Student: What surface of the target does the binder cover?

Tutor: A patch of strands and loops on Cas5, a CRISPR-associated protein from Bacillota, where exposed hydrophobic side chains lie among charged ones. Every structure and binding outcome here is computed, not measured.

Student: Here is the target: MKGVIFDVEGKFAHFRKIYTNSSSLSYSVPPRTTVQGMIAAMFGLPRDSYYEQWSSRYLHIAVKKNSRTYSMTQTVNYIKAVSTGELNQPKEHTQIPFEIIAGIDRVSYRIYVAFEEEAKTLELSKRVRKEMFAYPPTLGTAFFLADVTYVADVDFIEKAALEFVPVSTVIQTDKVQELKVEEFTLLREKMPRDFECDRTLLPACSYFVEGSGLPLQVKLHSHSSCWLVQYNQQQEYITFM

And the starting helical minibinder: QEERRERMRRIYELARELFQEYKDNGPVRKEPILEFYEEYKGFDDRLSEEEFLALFLSGLFSVIMEDFLERAERYLQ

Predicted complex (target, then binder):
């Protein structure tokens, strides 16, 4: 299956958790829906115009951390500007936890993309190579503008993983038969995968994420696949989200 | 789209004005930030008003704004 690989990088990221009601927490990696929206922005598609035709059935996305990320919780001392009788001494009024993702130098993610329609994969590769973006890409919010760097055009080769293989990308938990955990920072995240046509979210999927971006050693169920990819003198096993 | 680029230009100009005020006078007042929020949510509505204010009152405000202005300027060229 024809694919394109590119990196998205920036100083900060905020991938707002949407299944929590009380705080501004962030996923450590972009959910499939965030990457879907980023690709739609590169093509110049109107908001809310692409959810069915670019669902996980037709647009395959995988994500890897290129480097270790940190979560920083910002607690803000909100100083209220009062009218008459404003106090000379500021008072703390509201503390709002806001989680920001950062790295040592930058946040950096590798994005692996394949459309079922090969012509769209080729168009994405062209736009990434030439930096032809209809809208600026972001790492979550609009303030966190991203740099996009072409990596490779590739062929993804479907494989079973009945023995342990090193999967470098986030992995749906329901694909995993067995996982080695002794030397890894393992996170489990419930992330959005697809929208309905009316922007209603479908139920979250659960994913394994390695906190430092190291490959996870996994066996997959016999009905599940990983994908072998070779590029730039390296080889990886990936899973689509 | 030309409409979205024009909206980004307006957001860039408002952000630049707020950051200049911050550099000259310190912490920005709530009212100018809320004015900016009204324009910003036309571009990106994923943050609530309260979350948006939190970014502007955070200890990272100057670093965030410097990065945003630099990248937005490159995009608008």
């Amino acid at each position: 299956m024809k694919g394109v690989i590119f990196d998205v990088e920036g100083k900060f990221a905020h991938f707002r958790k949407i299944y929590t009601n009380s705080s501004s927490l962030s996923y450590s990696v972009p959910p499939r829906t965030t990457v879907q929206g980023m690709i739609a922005a590169m093509f110049g598609l109107p908001r809310d115009s692409y959810y069915e035709q670019w669902s996980s059935r037709y647009l395959h996305i995988a994500v890897k951390k290129n480097s270790r990320t940190y979560s920083m919780t910002q607690t803000v001392n909100y100083i209220k500007a009062v009218s008459t009788g404003e106090l000379n001494q500021p008072k703390e009024h509201t503390q709002i936890p806001f989680e920001i993702i950062a790295g040592i130098d930058r946040v950096s993610y590798r994005i692996y993309v394949a459309f079922e329609e090969e012509a769209k994969t080729l168009e994405l590769s062209k736009r990434v190579r030439k930096e032809m973006f209809a809208y600026p890409p972001t790492l979550g919010t609009a303030f966190f503008l991203a740099d996009v760097t072409y990596v490779a055009d590739v062929d993804f080769i479907e494989k079973a993983a009945l023995e342990f293989v090193p999967v470098s990308t986030v992995i749906q938990t329901d694909k995993v038969q067995e996982l080695k955990v002794e030397e890894f920072t393992l996170l489990r995240e419930k992330m959005p995968r697809d929208f309905e046509c009316d922007r209603t979210l479908l139920p979250a999927c659960s994913y394994f994420v390695e906190g430092s971006g190291l490959p996870l050693q996994v066996k997959l169920h016999s009905h599940s696949s990983c994908w072998l990819v070779q590029y730039n003198q390296q080889q990886e096993y990936i899973t689509f989200m | 789209q030309e409409e979205r680029r024009e909206r980004m230009r307006r957001i860039y100009e408002l952000a630049r004005e707020l950051f200049q005020e911050y550099k000259d006078n310190g912490p920005v007042r709530k009212e100018p930030i809320l004015e900016f929020y009204e324009e910003y949510k036309g571009f990106d509505d994923r943050l609530s008003e309260e979350e948006f204010l939190a970014l502007f009152l955070s200890g990272l405000f100057s670093v965030i704004m410097e990065d945003f202005l630099e990248r937005a300027e490159r995009y608008l060229q």

Trial 1 makes the binder swaps D45->Q and R74->H. What do the old residues touch?

Tutor: D45, in a loop, forms a salt bridge with target R47, and R74, in helix 4, forms one with target D147. The variant is predicted to bind worse. Q45 only grazes R47, and H74 keeps no lasting contact. Giving up charge pairing probably hurts, though neither swap is tested alone.

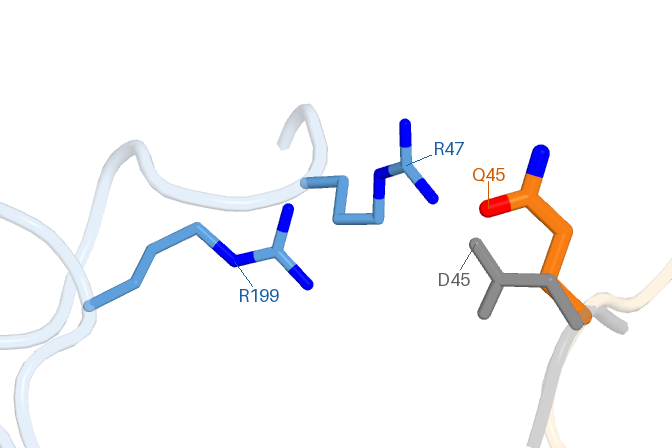
D45->Q near target R47 and R199, with the old side chain gray, the new one orange and target residues blue. Each close-up shows one of several predicted models, with close polar atoms joined by dashes; a bond that most other predictions lack is treated as absent in the text.

Student: Trial 2 brings L53->W and Y75->L?

Tutor: L53, in helix 3, brushes target Y78. Y75, in helix 4, rests against target Y135 and P136 and hydrogen-bonds to the backbone of A134. Predicted binding is far worse, and the binder cannot be placed reliably. Tryptophan may crowd the interface, or leucine may poorly replace the ring.

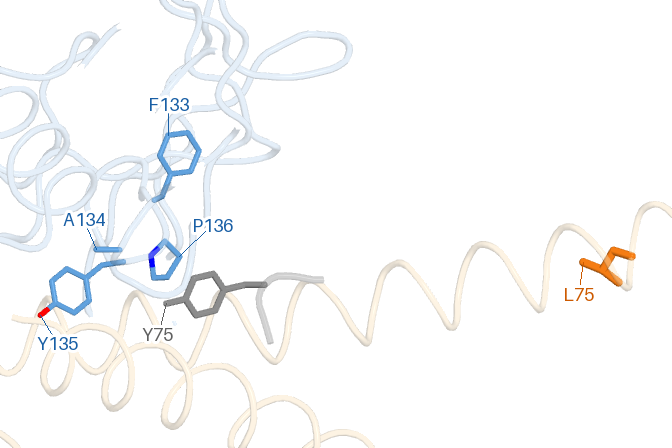
Overlay of Y75->L beside target A134, Y135 and P136.

Student: What about E51->N with R74->L in trial 3?

Tutor: E51, in helix 3, pairs with target R16, hydrogen-bonds to S24 and lies against F98; R74 pairs with target D147. This design is predicted to bind far worse, with no trustworthy placement. Asparagine is shorter than glutamate and neither replacement is charged, so lost salt bridges are a plausible cause.

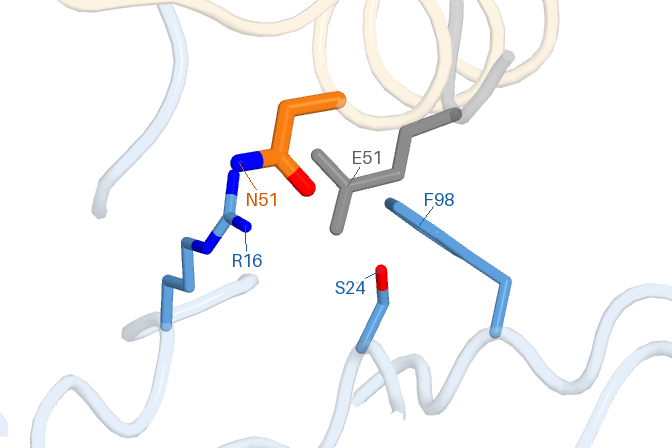
Overlay of E51->N among target R16, S24 and F98.

Student: Trial 4 changes helix 4 with F68->V and R71->F.

Tutor: F68 covers target F143 and L145, while R71 lies along L145 and pairs with D147. The pair is predicted to bind far worse, and its position on the target is uncertain. Valine may be too short to cover that hydrophobic patch, and phenylalanine offers the aspartate no charge.

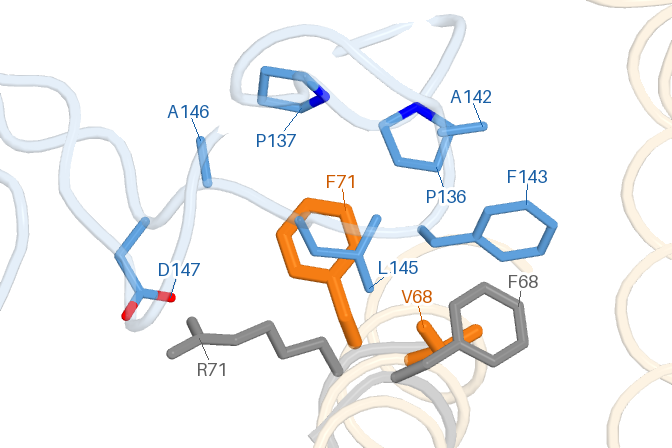
R71->F and F68->V near target F143, L145 and D147.

Student: And trial 5, with F52->L alone?

Tutor: F52, in helix 3, sits against target F143. Predicted binding stays about the same, so the starting design remains the running best. L52 still meets F143, and binder L47 now does too. This contact apparently does not require an aromatic ring.

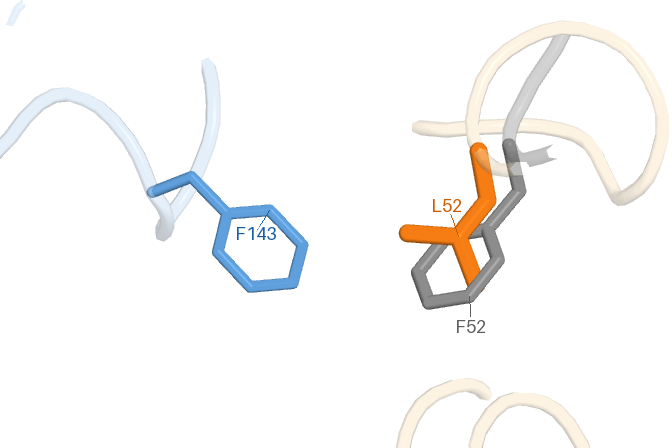
F52->L beside target F143.

Student: Trial 6 combines R46->Q and E50->Y.

Tutor: R46, in the loop before helix 3, hydrogen-bonds through its backbone to target R16 and also bonds to the backbone of G140. E50, in helix 3, touches target I96. The result is predicted to bind far worse. Without a dependable model of the complex, the cause is unclear: tyrosine could be too bulky, or glutamine could unsettle the loop.

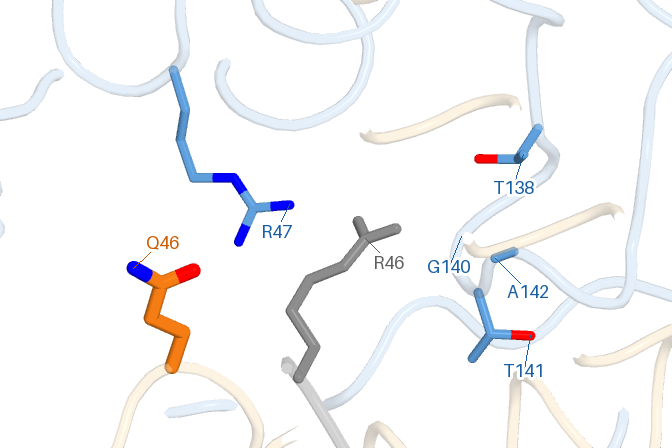
Overlay of R46->Q near target T138, G140 and T141.

Student: How do A72->V and Y75->W fare in trial 7?

Tutor: A72, in helix 4, lightly touches target L145, and Y75 meets target A134, Y135 and P136. Predicted binding is essentially unchanged, and neither swap is kept. V72 still only skims L145. W75 retains Y135 and P136 but loses the A134 hydrogen bond, which binder Q1 picks up. Another ring seems able to cover the same surface.

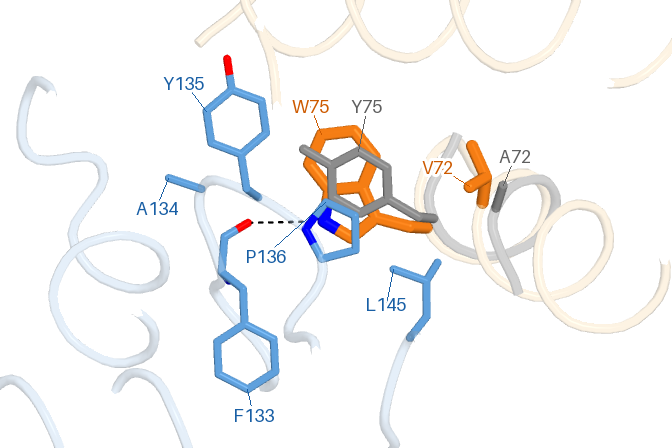
Y75->W and A72->V near target Y135, P136 and L145.

Student: Trial 8 is F56->M.

Tutor: F56, in helix 3, is another neighbor of target F143. The swap is predicted to bind better and becomes the running best. M56 keeps that contact, while new hydrogen bonds link binder Y40 and D44 to target T141, and binder R46 to T138. Flexible methionine may let the binder settle more closely around this target loop.

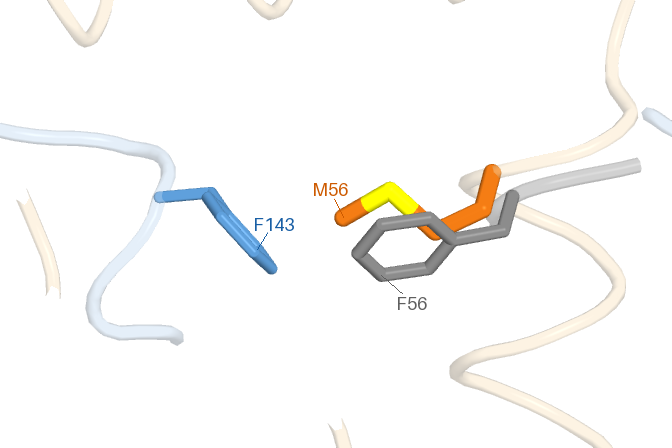
F56->M beside target F143.

Student: Building on M56, what does R46->I do in trial 9?

Tutor: R46 now hydrogen-bonds to target T138 and the G140 backbone, and lies against G140 and T141. With isoleucine, the design is predicted to bind worse. I46 touches target R16 instead, and binder E50, L60 and M65 lose contacts. The likely problem is a hydrophobic side chain unable to make those hydrogen bonds.

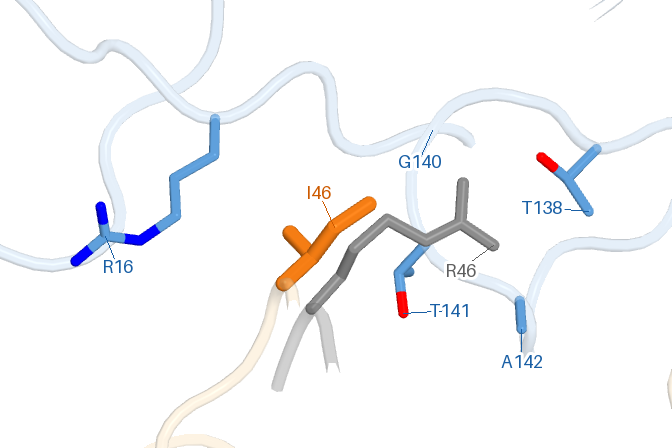
R46->I among target R16, T138, G140 and T141.

Student: Trial 10 pairs F52->Y with F68->M.

Tutor: F52 touches target F143, and F68 spans A142, F143 and L145. Predicted binding is about level with the running best, which stays. Y52 keeps F143, and M68 keeps F143 and L145 but not A142. Both replacements appear to preserve the main hydrophobic cover.

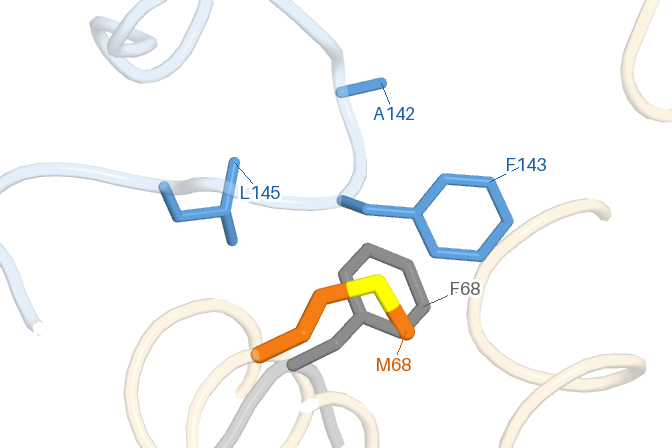
F68->M near target A142, F143 and L145.

Student: Trial 11 has F43->Y and R71->K.

Tutor: F43, in helix 2, rests on target A142; R71 lies along target L145 and pairs with D147. Together the swaps are predicted to bind better, and both join M56 in the running best. Y43 still meets A142. K71 keeps arginine's contacts and adds a hydrogen bond to the L145 backbone, although binder Y40 and D44 lose theirs to T141. Lysine may fit this spot more neatly, but tyrosine could contribute too.

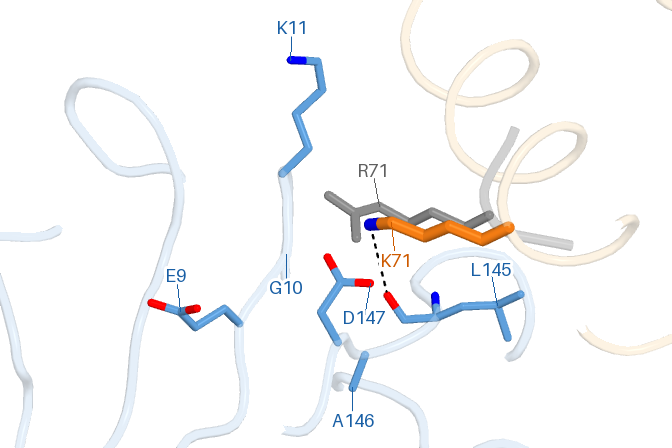
R71->K near target L145 and D147.

Student: What follows from E50->V and L55->V in trial 12?

Tutor: Both are in helix 3, with E50 against target Y78 and I96, and L55 against F98 and F143. The variant is predicted to bind far worse. The binder shifts, neither valine holds a stable contact, and binder E51 loses its salt bridge to target R16. Valine is short and favors helices less, so reach or helix shape may suffer.

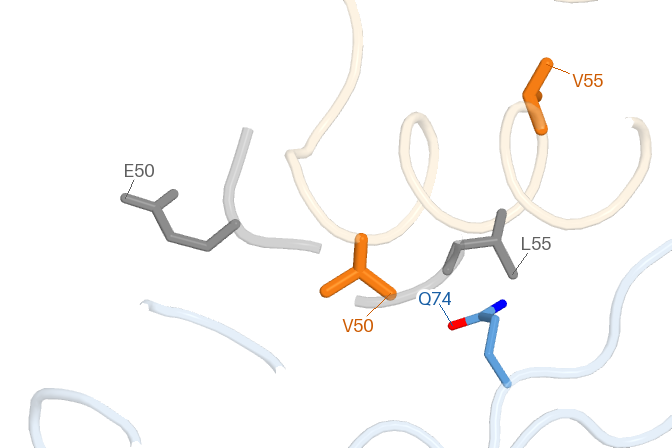
Overlay of L55->V and E50->V, with target Q74.

Student: Trial 13 makes K30->W and Y75->V.

Tutor: K30, in helix 2, hydrogen-bonds to the backbone of target I79, and Y75 sits on target P136. This combination is predicted to bind worse. W30 trades the hydrogen bond for contact with target A81, while V75 still reaches P136. The lost bond or valine's smaller surface could be responsible.

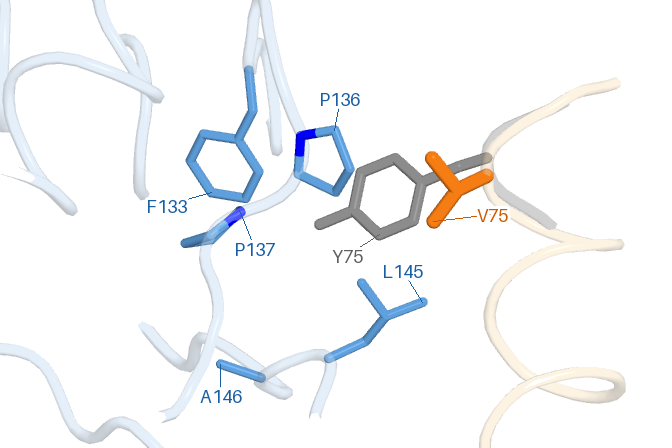
Y75->V near target F133, P136 and L145.

Student: And E50->S with Y75->I in trial 14?

Tutor: E50 touches target Y78 and I96, and Y75 touches P136. Predicted binding hardly moves, so neither is carried forward. S50 retains both neighbors, and I75 reaches target L145 as well as P136. This suggests that position 50 can do without charge and position 75 without a ring.

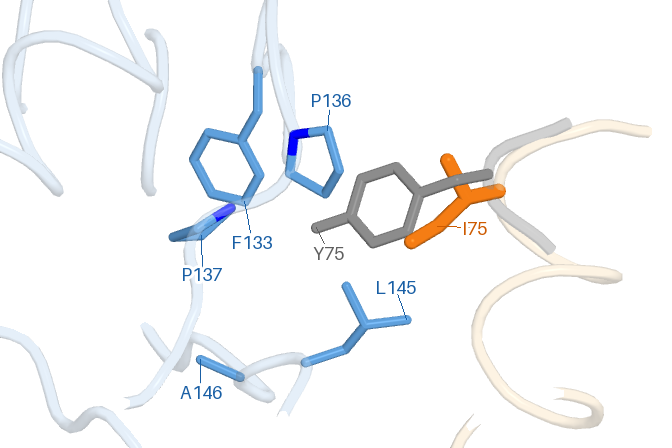
Y75->I near target P136 and L145.

Student: Trial 15 puts R46->S with F68->M.

Tutor: R46 hydrogen-bonds to target T138 and the G140 backbone and touches T141; F68 covers target F143 and L145. The design is predicted to bind better and becomes the running best. S46 keeps only the G140 bond, and M68 keeps F143 and L145. In helix 1, binder R4 and Y12 gain hydrogen bonds to the backbones of target L45 and A142, respectively, while binder R74 loses its pairing with D147. A small polar residue may suit the loop, but the swaps cannot be credited separately.

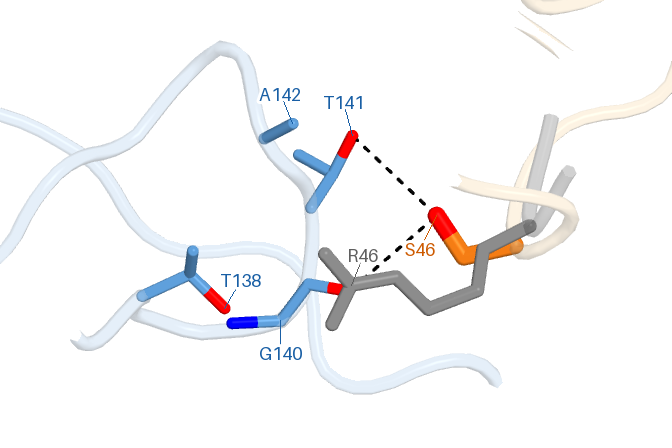
R46->S near target T138, G140 and T141.

Student: Which design is best overall?

Tutor: That one, predicted to bind far better than the start. It carries F43->Y, R46->S, F56->M, F68->M and R71->K: QEERRERMRRIYELARELFQEYKDNGPVRKEPILEFYEEYKGYDDSLSEEEFLALMLSGLFSVIMEDMLEKAERYLQ

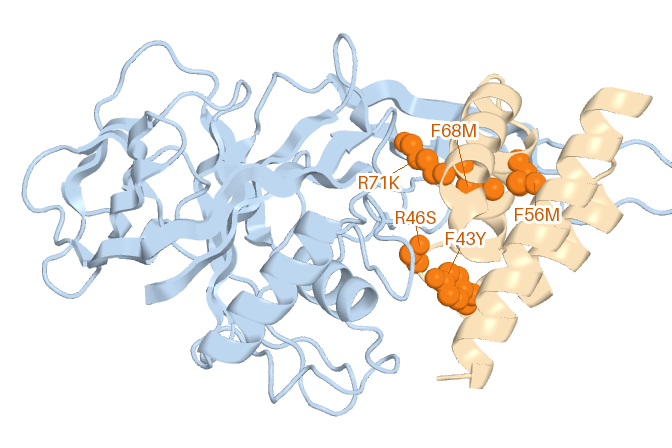
The final complex, with the target pale blue, the binder pale orange and side chains that differ from the start as orange spheres.

Student: So what does this target want from a binder?

Tutor: The predictions favor hydrophobic cover around target F98, F143 and L145, from binder L47, F52, L55, M56, I64, M65 and M68. Methionine is preferred to phenylalanine at 56, while 52 tolerates leucine or tyrosine. Binder L60 covers target F12, Y43 meets A142, and a sizable hydrophobic residue at 75 suits P136.

Around that core, they favor complementary charges, with binder D45 facing target R47, E51 facing R16 and K71 facing D147, plus a residue at 46 that hydrogen-bonds to the G140 backbone.

They disfavor isoleucine at 46. With less certainty, since these swaps come in pairs, they also argue against removing those charges, placing valine at 55 or 68, or adding bulky rings at 30, 50 or 53.